Engineer: The target is the bacterial UPF0738 protein SAOUHSC_00941, and the site spans several strands and the neighbouring helices. The binder is a nanobody, numbered sequentially rather than by an antibody scheme.

Target: MRLYINEIKIKDDILYCYTEDSIKGLSEVGQMLVDSDNYAFAYTLDDGKAYAYLIFVQETWTMLHENMTKKIIINDELELTEFHQELTYILDNIKGNNNYGKEFVATVEETFDIE

Starting binder: QVQLQESGGGLVQAGGSLRLSCAASGRTSRIIFNGWYRQAPGKEREFVATINVIGSTLYADSVKGRFTISRDNAKNTVYLQMNSLKPEDTAVYYCAAAEKLTGPRPFSPGGYAYWGQGTQVTVSS

Structure prediction before any mutation:
């Protein structure tokens, strides 16, 4: 199940992210994944039976970059405690790795200001 | 609970191509990483490629630009397309699967819970 982040707000130095889908009964797994074909990152959640994925589409990336060290809360109810560490790891893995596709890599490097 | 079966190995001349397949069966719904590993005679099993459930890929430096990992979710099958094969690519190729991997990339073999029995690839000069 894919849960798309469609709104981000900053309040009191916290990054509040919203999806239209309910996240009741979901807990974090913390593994972040890359979807290079759709220009998105996925943060893994679990409902006790199967995985669900919080999808951070390209339109969210500038806000993520500008606020990478802030606490992140989904739908006012779930903190993603591994978000910063996992985002940092996938960006490092994408850096200079043209097997993701040159255009995707260039887009990520520009958006996240990666040398 | 997850069974993996490789196919597509064989003998090929240097410069040639092969495509390996890894069919998965059983409780596959929690698998989020698939990988290919290889073991040459007298050597340790080494990382070749990994793909996650969303489609992100990682390759060993020795195969970048020549090998492509892909997945067909409808068939529960992972592929390794091997182009521009070299004699040093000769090995038994194993597919692997995991529900969770953490830590430095590329991933070590010890992070994968499920393994196939392997398929031989031989590249002649």
């Amino acid at each position: 199940m894919r849960l798309y982040i469609n709104e981000i707000k900053i309040k009191d130095d916290i990054l509040y992210c919203y999806t239209e889908d309910s996240i009741k009964g979901l807990s974090e797994v913390g593994q972040m994944l890359v979807d290079s074909d759709n220009y998105a990152f996925a943060y893994t959640l679990d409902d006790g039976k199967a995985y669900a994925y919080l999808i951070f589409v390209q339109e969210t990336w500038t806000m993520l970059h500008e606020n990478m060290t802030k606490k992140i809360i989904i739908n006012d109810e779930l903190e993603l405690t591994e978000f910063h560490q996992e985002l940092t790891y996938i960006l490092d893995n994408i850096k200079g790795n043209n097997n993701y596709g040159k255009e995707f890599v260039a887009t990520v490097e520009e958006t996240f200001d990666i040398e | 609970q997850v069974q993996l079966q490789e196919s597509g190995g064989g003998l090929v001349q240097a410069g040639g191509s092969l495509r390996l397949s890894c069919a998965a069966s059983g409780r596959t719904s929690r698998i989020i990483f698939n990988g290919w590993y290889r073991q040459a005679p007298g050597k340790e099993r080494e990382f070749v490629a990994t793909i996650n459930v969303i489609g992100s890929t990682l390759y060993a430096d020795s195969v970048k630009g020549r090998f492509t990992i892909s997945r067909d979710n409808a068939k529960n099958t992972v592929y390794l397309q091997m182009n521009s094969l070299k004699p040093e690519d000769t090995a038994v190729y194993y597919c692997a699967a995991a529900e969770k991997l953490t830590g430095p990339r590329p991933f070590s073999p010890g992070g994968y819970a499920y393994w196939g029995q392997g398929t031989q690839v031989t590249v002649s000069s």

Analyst: All the structures and effects here come from computation, and none from experiment.

Engineer: Binder L101, in CDR3, makes a backbone hydrogen bond to target Q31. Where does L101Y land relative to the parent sequence, our best so far?

Analyst: On par, as predicted, so leucine stays. Tyrosine keeps the bond, probably because a main-chain contact depends little on the side chain.

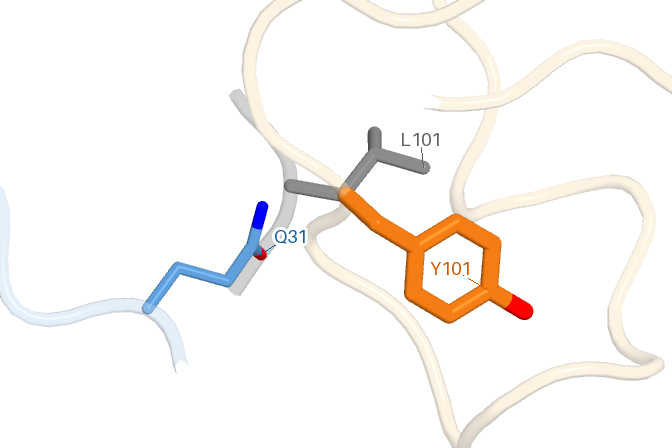
L101Y beside target Q31, with the old side chain gray, the new one orange and target residues blue. In every panel, a dashed line is a polar contact in that particular model; the description keeps to bonds found in a majority of the models.

Engineer: R30, in CDR1, forms a salt bridge with target D46 and rests against Y51. What would you expect from R30K?

Analyst: Expect weaker binding. No reliable pose emerges. Lysine keeps the charge, so arginine's reach or flat guanidinium group may matter.

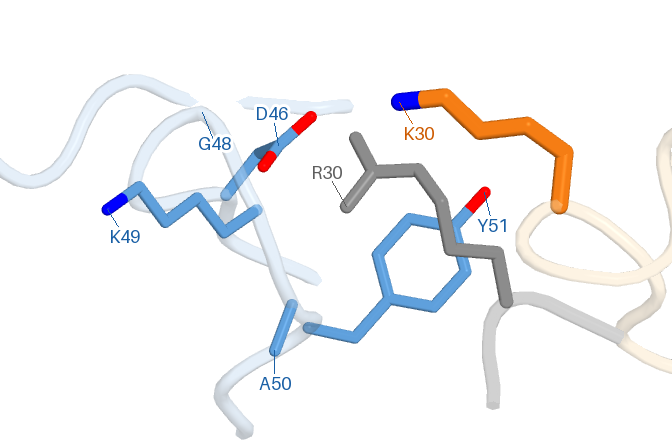
R30K near target D46 and Y51.

Engineer: R105, in CDR3, lies against target Y89. Does R105G reduce the binder's hold?

Analyst: No, the predicted hold becomes firmer, and this mutant becomes the parent sequence. The backbones of G105 and T102 both hydrogen-bond to target Y89. Shedding the long side chain may let the loop settle closer.

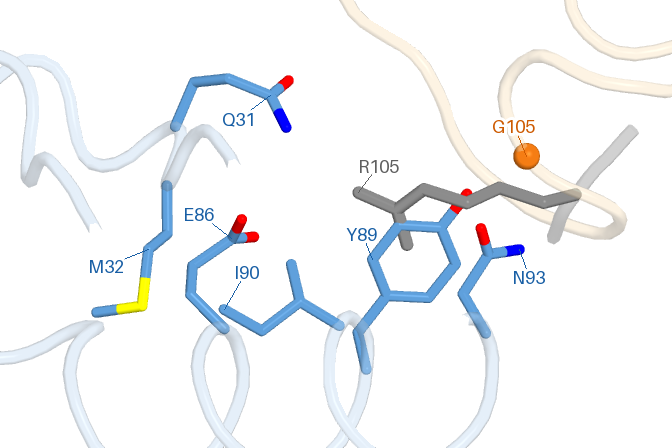
R105G near target E86, Y89 and N93.

Engineer: R30 now only grazes target Y51, while F107 in CDR3 sits against target N97, N99 and Y100. Would R30S with F107G bind weaker or stronger?

Analyst: Weaker, the predictions say. S30 still grazes Y51, G107 has no stable contact, and backbone bonds to target Q31 and Y89 disappear. Losing the ring is a plausible cause, though not isolated.

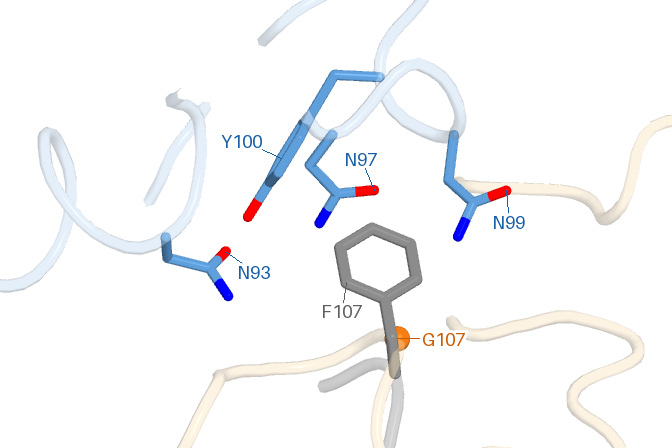
F107G near target N97, N99 and Y100.

Engineer: N52, in CDR2, hydrogen-bonds to the backbone of target V34, and G105 bonds to target Y89. Tell me what N52I with G105I does to affinity.

Analyst: It raises predicted affinity, and both carry forward. The pose shifts: I52 brushes target L33, while I105 lies against target N99 and Y100 and makes backbone bonds to N97 and N99. Binder E99 and K100 also engage target Q31. The gain may reflect this whole rearrangement.

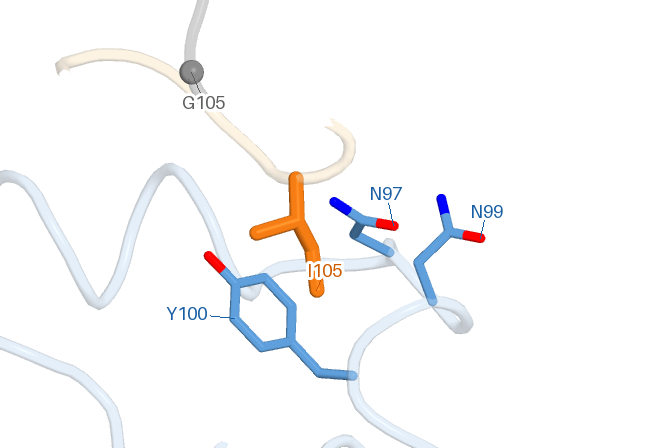
G105I near target N97, N99 and Y100, with the old binder laid onto the new pose.

Engineer: I32, in CDR1, contacts target L33 and Y51, and I105 has those new contacts. Does I32L with I105G sacrifice binding strength?

Analyst: Yes, predicted strength is sacrificed. L32 adds target Q31, but G105 only skims target Y89 and N93, and binder E99 and K100 release Q31. A looser CDR3 may be responsible.

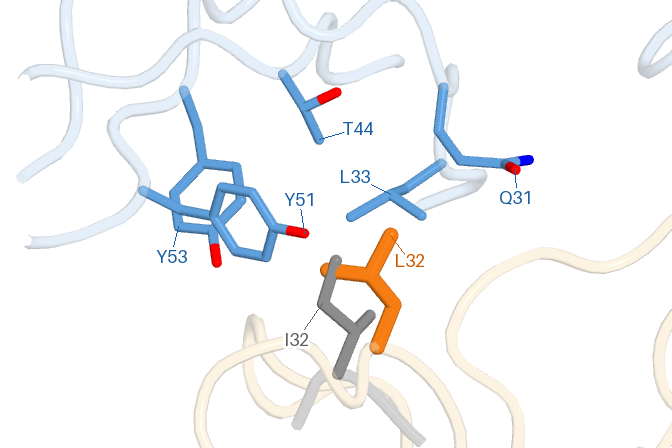
I32L near target Q31, L33 and Y51.

Engineer: S56, in CDR2, hydrogen-bonds to target D35, and P106 in CDR3 hardly reaches target N99. Where does S56G with P106T land?

Analyst: Below the parent sequence in the predictions. T106 bonds to target N97 and N99, but binder I105 loses its bonds to them, and G56 lacks the hydroxyl for D35. The new bonds apparently do not repay the losses.

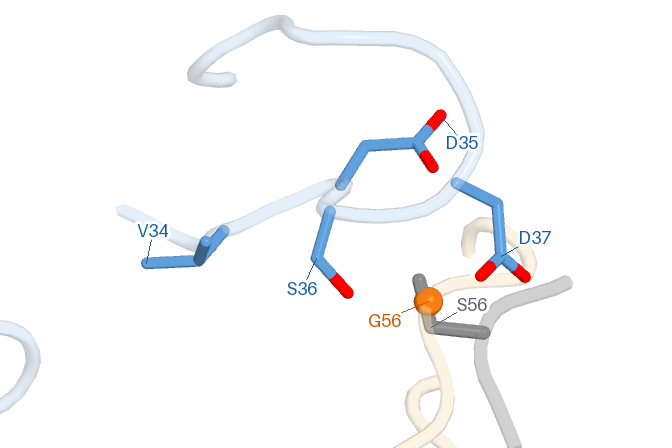
S56G near target V34, D35, S36 and D37.

Engineer: Next to S56 and its bond with target D35, G55 lightly touches target R2 and D37. What would you expect from G55D with S56H?

Analyst: Expect much weaker binding, with no dependable pose. Added bulk could crowd this turn, and the target's aspartates could repel the new one.

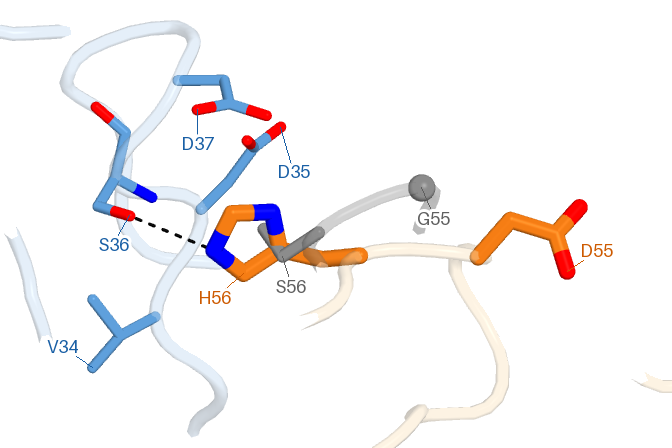
G55D and S56H near target D35, S36 and D37.

Engineer: I54, in CDR2, nestles among target L33, D35, A42 and Y53, with a backbone bond to R2. T102 leans on target Y89. Does I54Y with T102I reduce the hold?

Analyst: Yes, the predicted hold is greatly reduced, and the placement is uncertain. Tyrosine may be too large there, but this pair cannot separate the two effects.

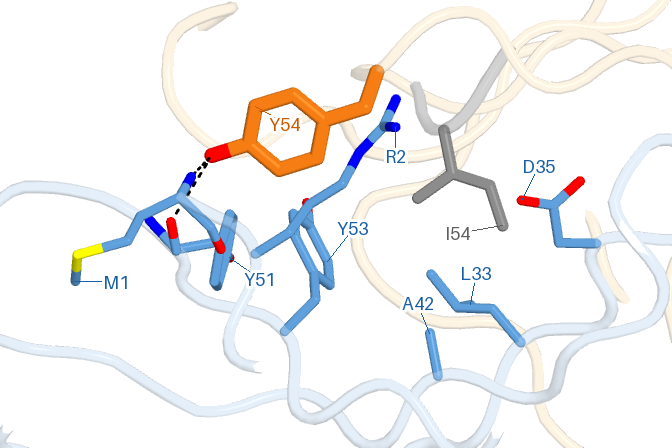
I54Y near target L33, D35, A42 and Y53.

Engineer: I32 touches target L33 and Y51, and G103 in CDR3 makes backbone bonds to target Y89 and N93. Would I32L with G103A bind weaker or stronger?

Analyst: Far weaker, as modelled. L32 loses L33, A103 loses the N93 bond, and binder I105 loses both backbone bonds. Even a methyl group at 103 might disturb the loop, although leucine may share the blame.

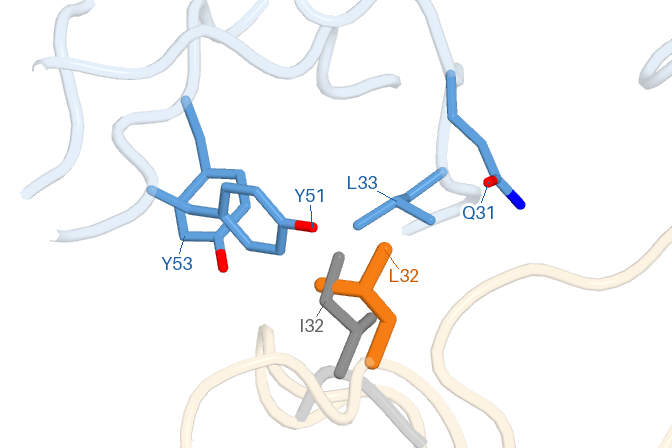
I32L near target L33, Y51 and Y53.

Engineer: K100, in CDR3, lies along target Q31. Tell me what K100Q does to affinity.

Analyst: It lowers predicted affinity sharply. There is no trustworthy pose, and that one contact does not explain so large a drop.

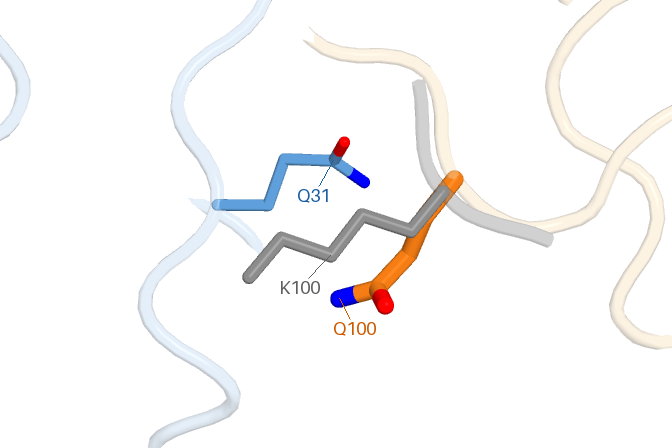
K100Q beside target Q31.

Engineer: Back to S56 and its bond with target D35. Does S56Y sacrifice strength?

Analyst: Yes, computed strength falls. Tyrosine makes only glancing contacts and loses that bond, and binder I105 loses its bond to target N99. A small hydrogen-bond donor seems to fit best.

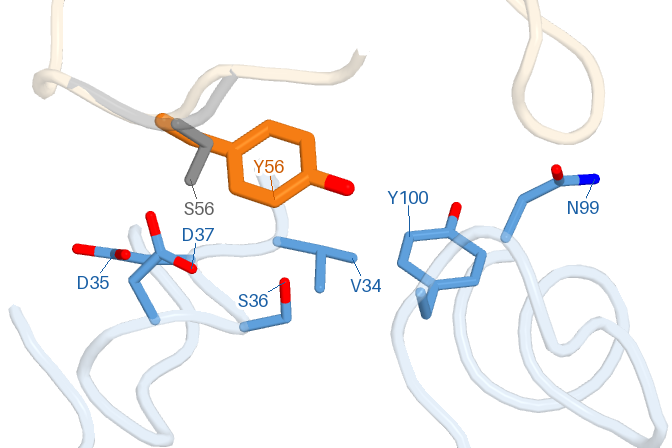
S56Y near target D35, S36, N99 and Y100.

Engineer: F33, in CDR1, covers target Q31 and L33, while P106 just brushes target N99. Where does F33M with P106H land?

Analyst: Far below the parent sequence, by prediction. H106 bonds to target N97 and contacts N99, but M33 finds no steady partner, and binder E99 and K100 lose target Q31. The aromatic ring may help organize that patch.

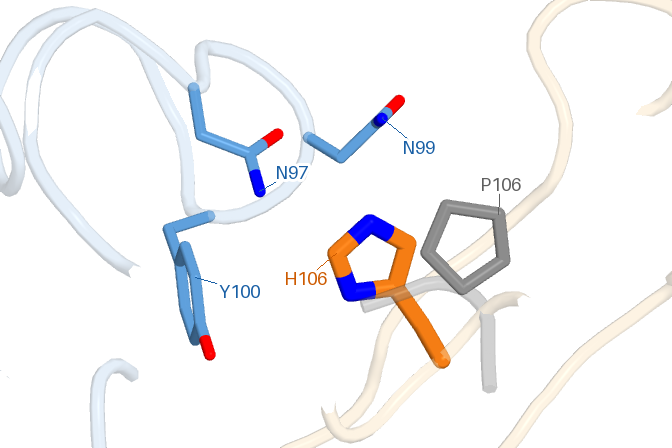
P106H near target N97, N99 and Y100.

Engineer: In the current parent sequence, R30 pairs with target D46, bonds to the G48 backbone and rests on Y51. P104, in CDR3, touches target N93. What would you expect from R30Y with P104Q?

Analyst: Expect much weaker binding. Y30 hydrogen-bonds to target D46, G48 and K49, and Q104 contacts target Y89 and N93. Yet the salt bridge goes, as do CDR3 backbone bonds to target Q31 and N97. Charge pairing and loop shape may outweigh the added contacts.

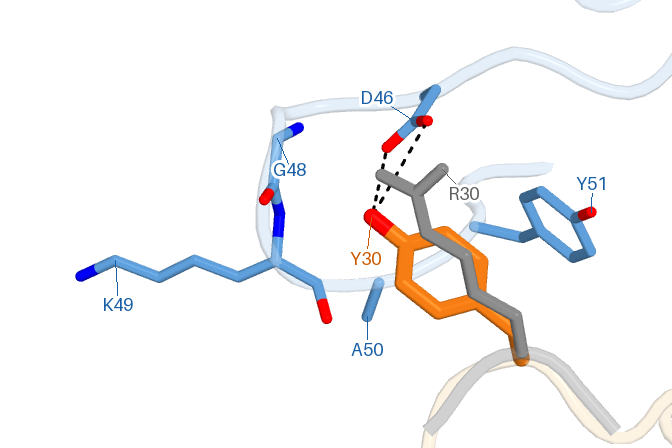
R30Y near target D46, G48, K49 and Y51.

Engineer: V53, in CDR2, sits against target Y53, and P104 against target N93. Does V53L with P104R reduce the hold?

Analyst: Yes, the modelled hold drops steeply. L53 moves to target Y51 and R104 forms a salt bridge with target D92, but binder I105 leaves target N99 and Y100. Again, proline may have been shaping the loop.

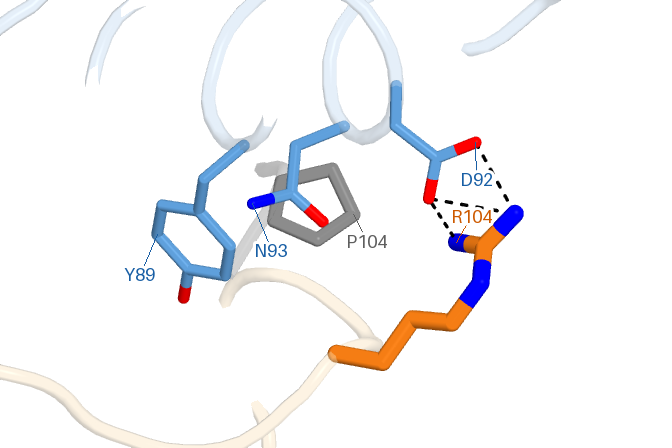
P104R near target Y89, D92 and N93, with the old binder laid onto the new pose.

Engineer: R30 has its salt bridge to target D46, and E99 in CDR3 a backbone bond to target Q31. Would R30V with E99Y bind weaker or stronger?

Analyst: Much weaker is the prediction. Binder Y99 keeps the bond, while V30 loses the bridge and scarcely meets target Y51. That points toward arginine's loss, though binder I105 also releases target N99.

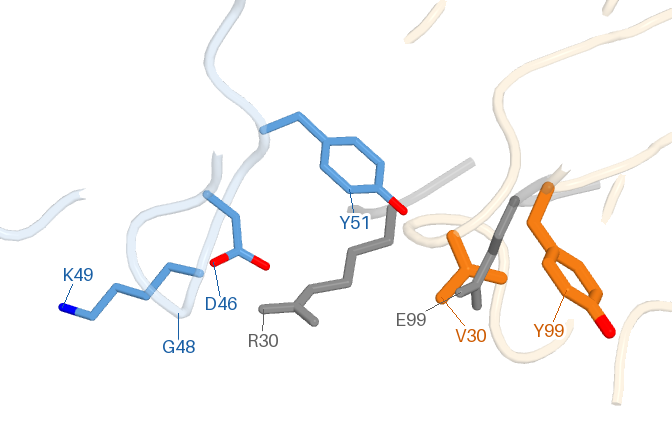
R30V and E99Y, with target D46 and Y51.

Engineer: I54 fits among target L33, D35, A42 and Y53. Tell me what I54Y alone does to affinity.

Analyst: It lowers predicted affinity greatly, leaving no convincing pose. This substitution is therefore harmful enough without T102I, probably because the ring overfills the space.

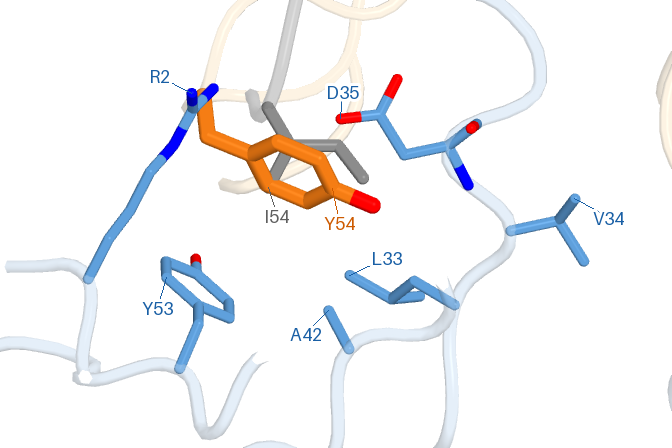
I54Y near target R2, L33, A42 and Y53.

Engineer: L58, in CDR2, touches target N99, and I105 engages target N97, N99 and Y100. Does L58Y with I105G sacrifice strength?

Analyst: No, predicted strength improves, and both carry forward. In a shifted pose, Y58 hydrogen-bonds to the backbones of target V34 and S36 and lies against S36 and Y100. G105 bonds to target Y89 again, and binder framework residue F47 meets target N99. Tyrosine's ring and hydroxyl plausibly drive the gain, but neither substitution appears alone.

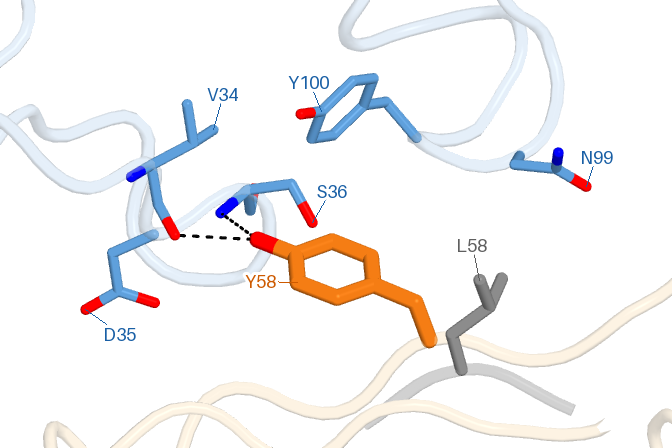
L58Y near target V34, S36 and Y100.

Engineer: I32 still contacts target L33 and Y51, and G103 makes a backbone bond to target Y89. Where does I32L with G103P land?

Analyst: Far below the parent sequence, as computed. L32 trades target L33 for Q31, and P103 touches Y89 without the bond. Binder E99 and K100 lose Q31. Proline's rigid backbone, with no amide hydrogen, may not suit this turn.

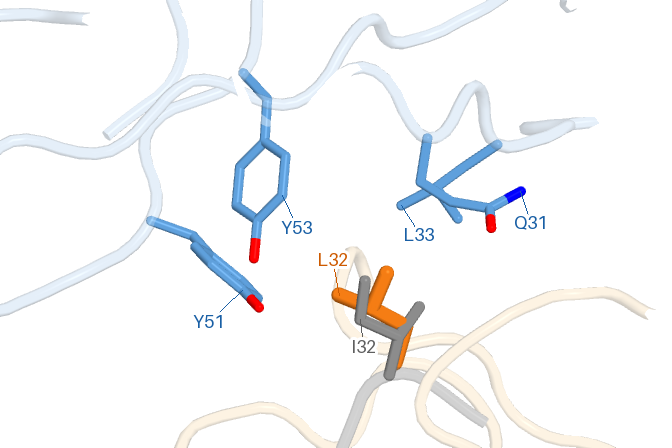
I32L near target Q31, L33, Y51 and Y53.

Engineer: Which design ranks best overall?

Analyst: The one carrying N52I, L58Y and R105G. It ranks far above the start, with a confidently predicted interface.

Final binder: QVQLQESGGGLVQAGGSLRLSCAASGRTSRIIFNGWYRQAPGKEREFVATIIVIGSTYYADSVKGRFTISRDNAKNTVYLQMNSLKPEDTAVYYCAAAEKLTGPGPFSPGGYAYWGQGTQVTVSS

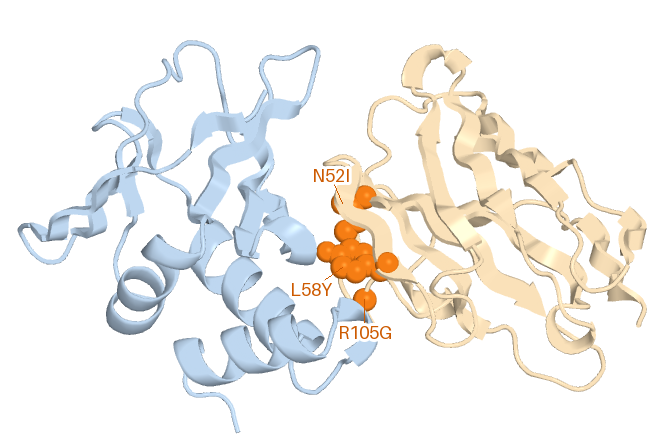
The final complex, with the target pale blue, the binder pale orange and the side chains that differ from the start as orange spheres.

Engineer: What does this target want from a binder?

Analyst: Along the strands, the predictions favor arginine at binder position 30 to pair with target D46, and hydrophobic I32, F33, I52, V53 and I54 over target L33, Y51 and Y53. They favor a small donor at 56 for target D35, and tyrosine at 58 to link the backbone of target V34 and S36 with target Y100. CDR3 works largely through backbone bonds to target Q31, Y89 and N93, with K100, G103, P104 and aromatic F107 retained. Position 105 takes glycine or isoleucine depending on the rest of the binder.

They disfavor tyrosine at 54 or 56, and even the mild-looking R30K and K100Q. Mutants changing 32, 33, 53, 55, 103, 104, 106 or 107 also fare worse, though that evidence comes only from paired substitutions. Avoid new side-chain contacts that come at the cost of CDR3's backbone bonds without replacing them.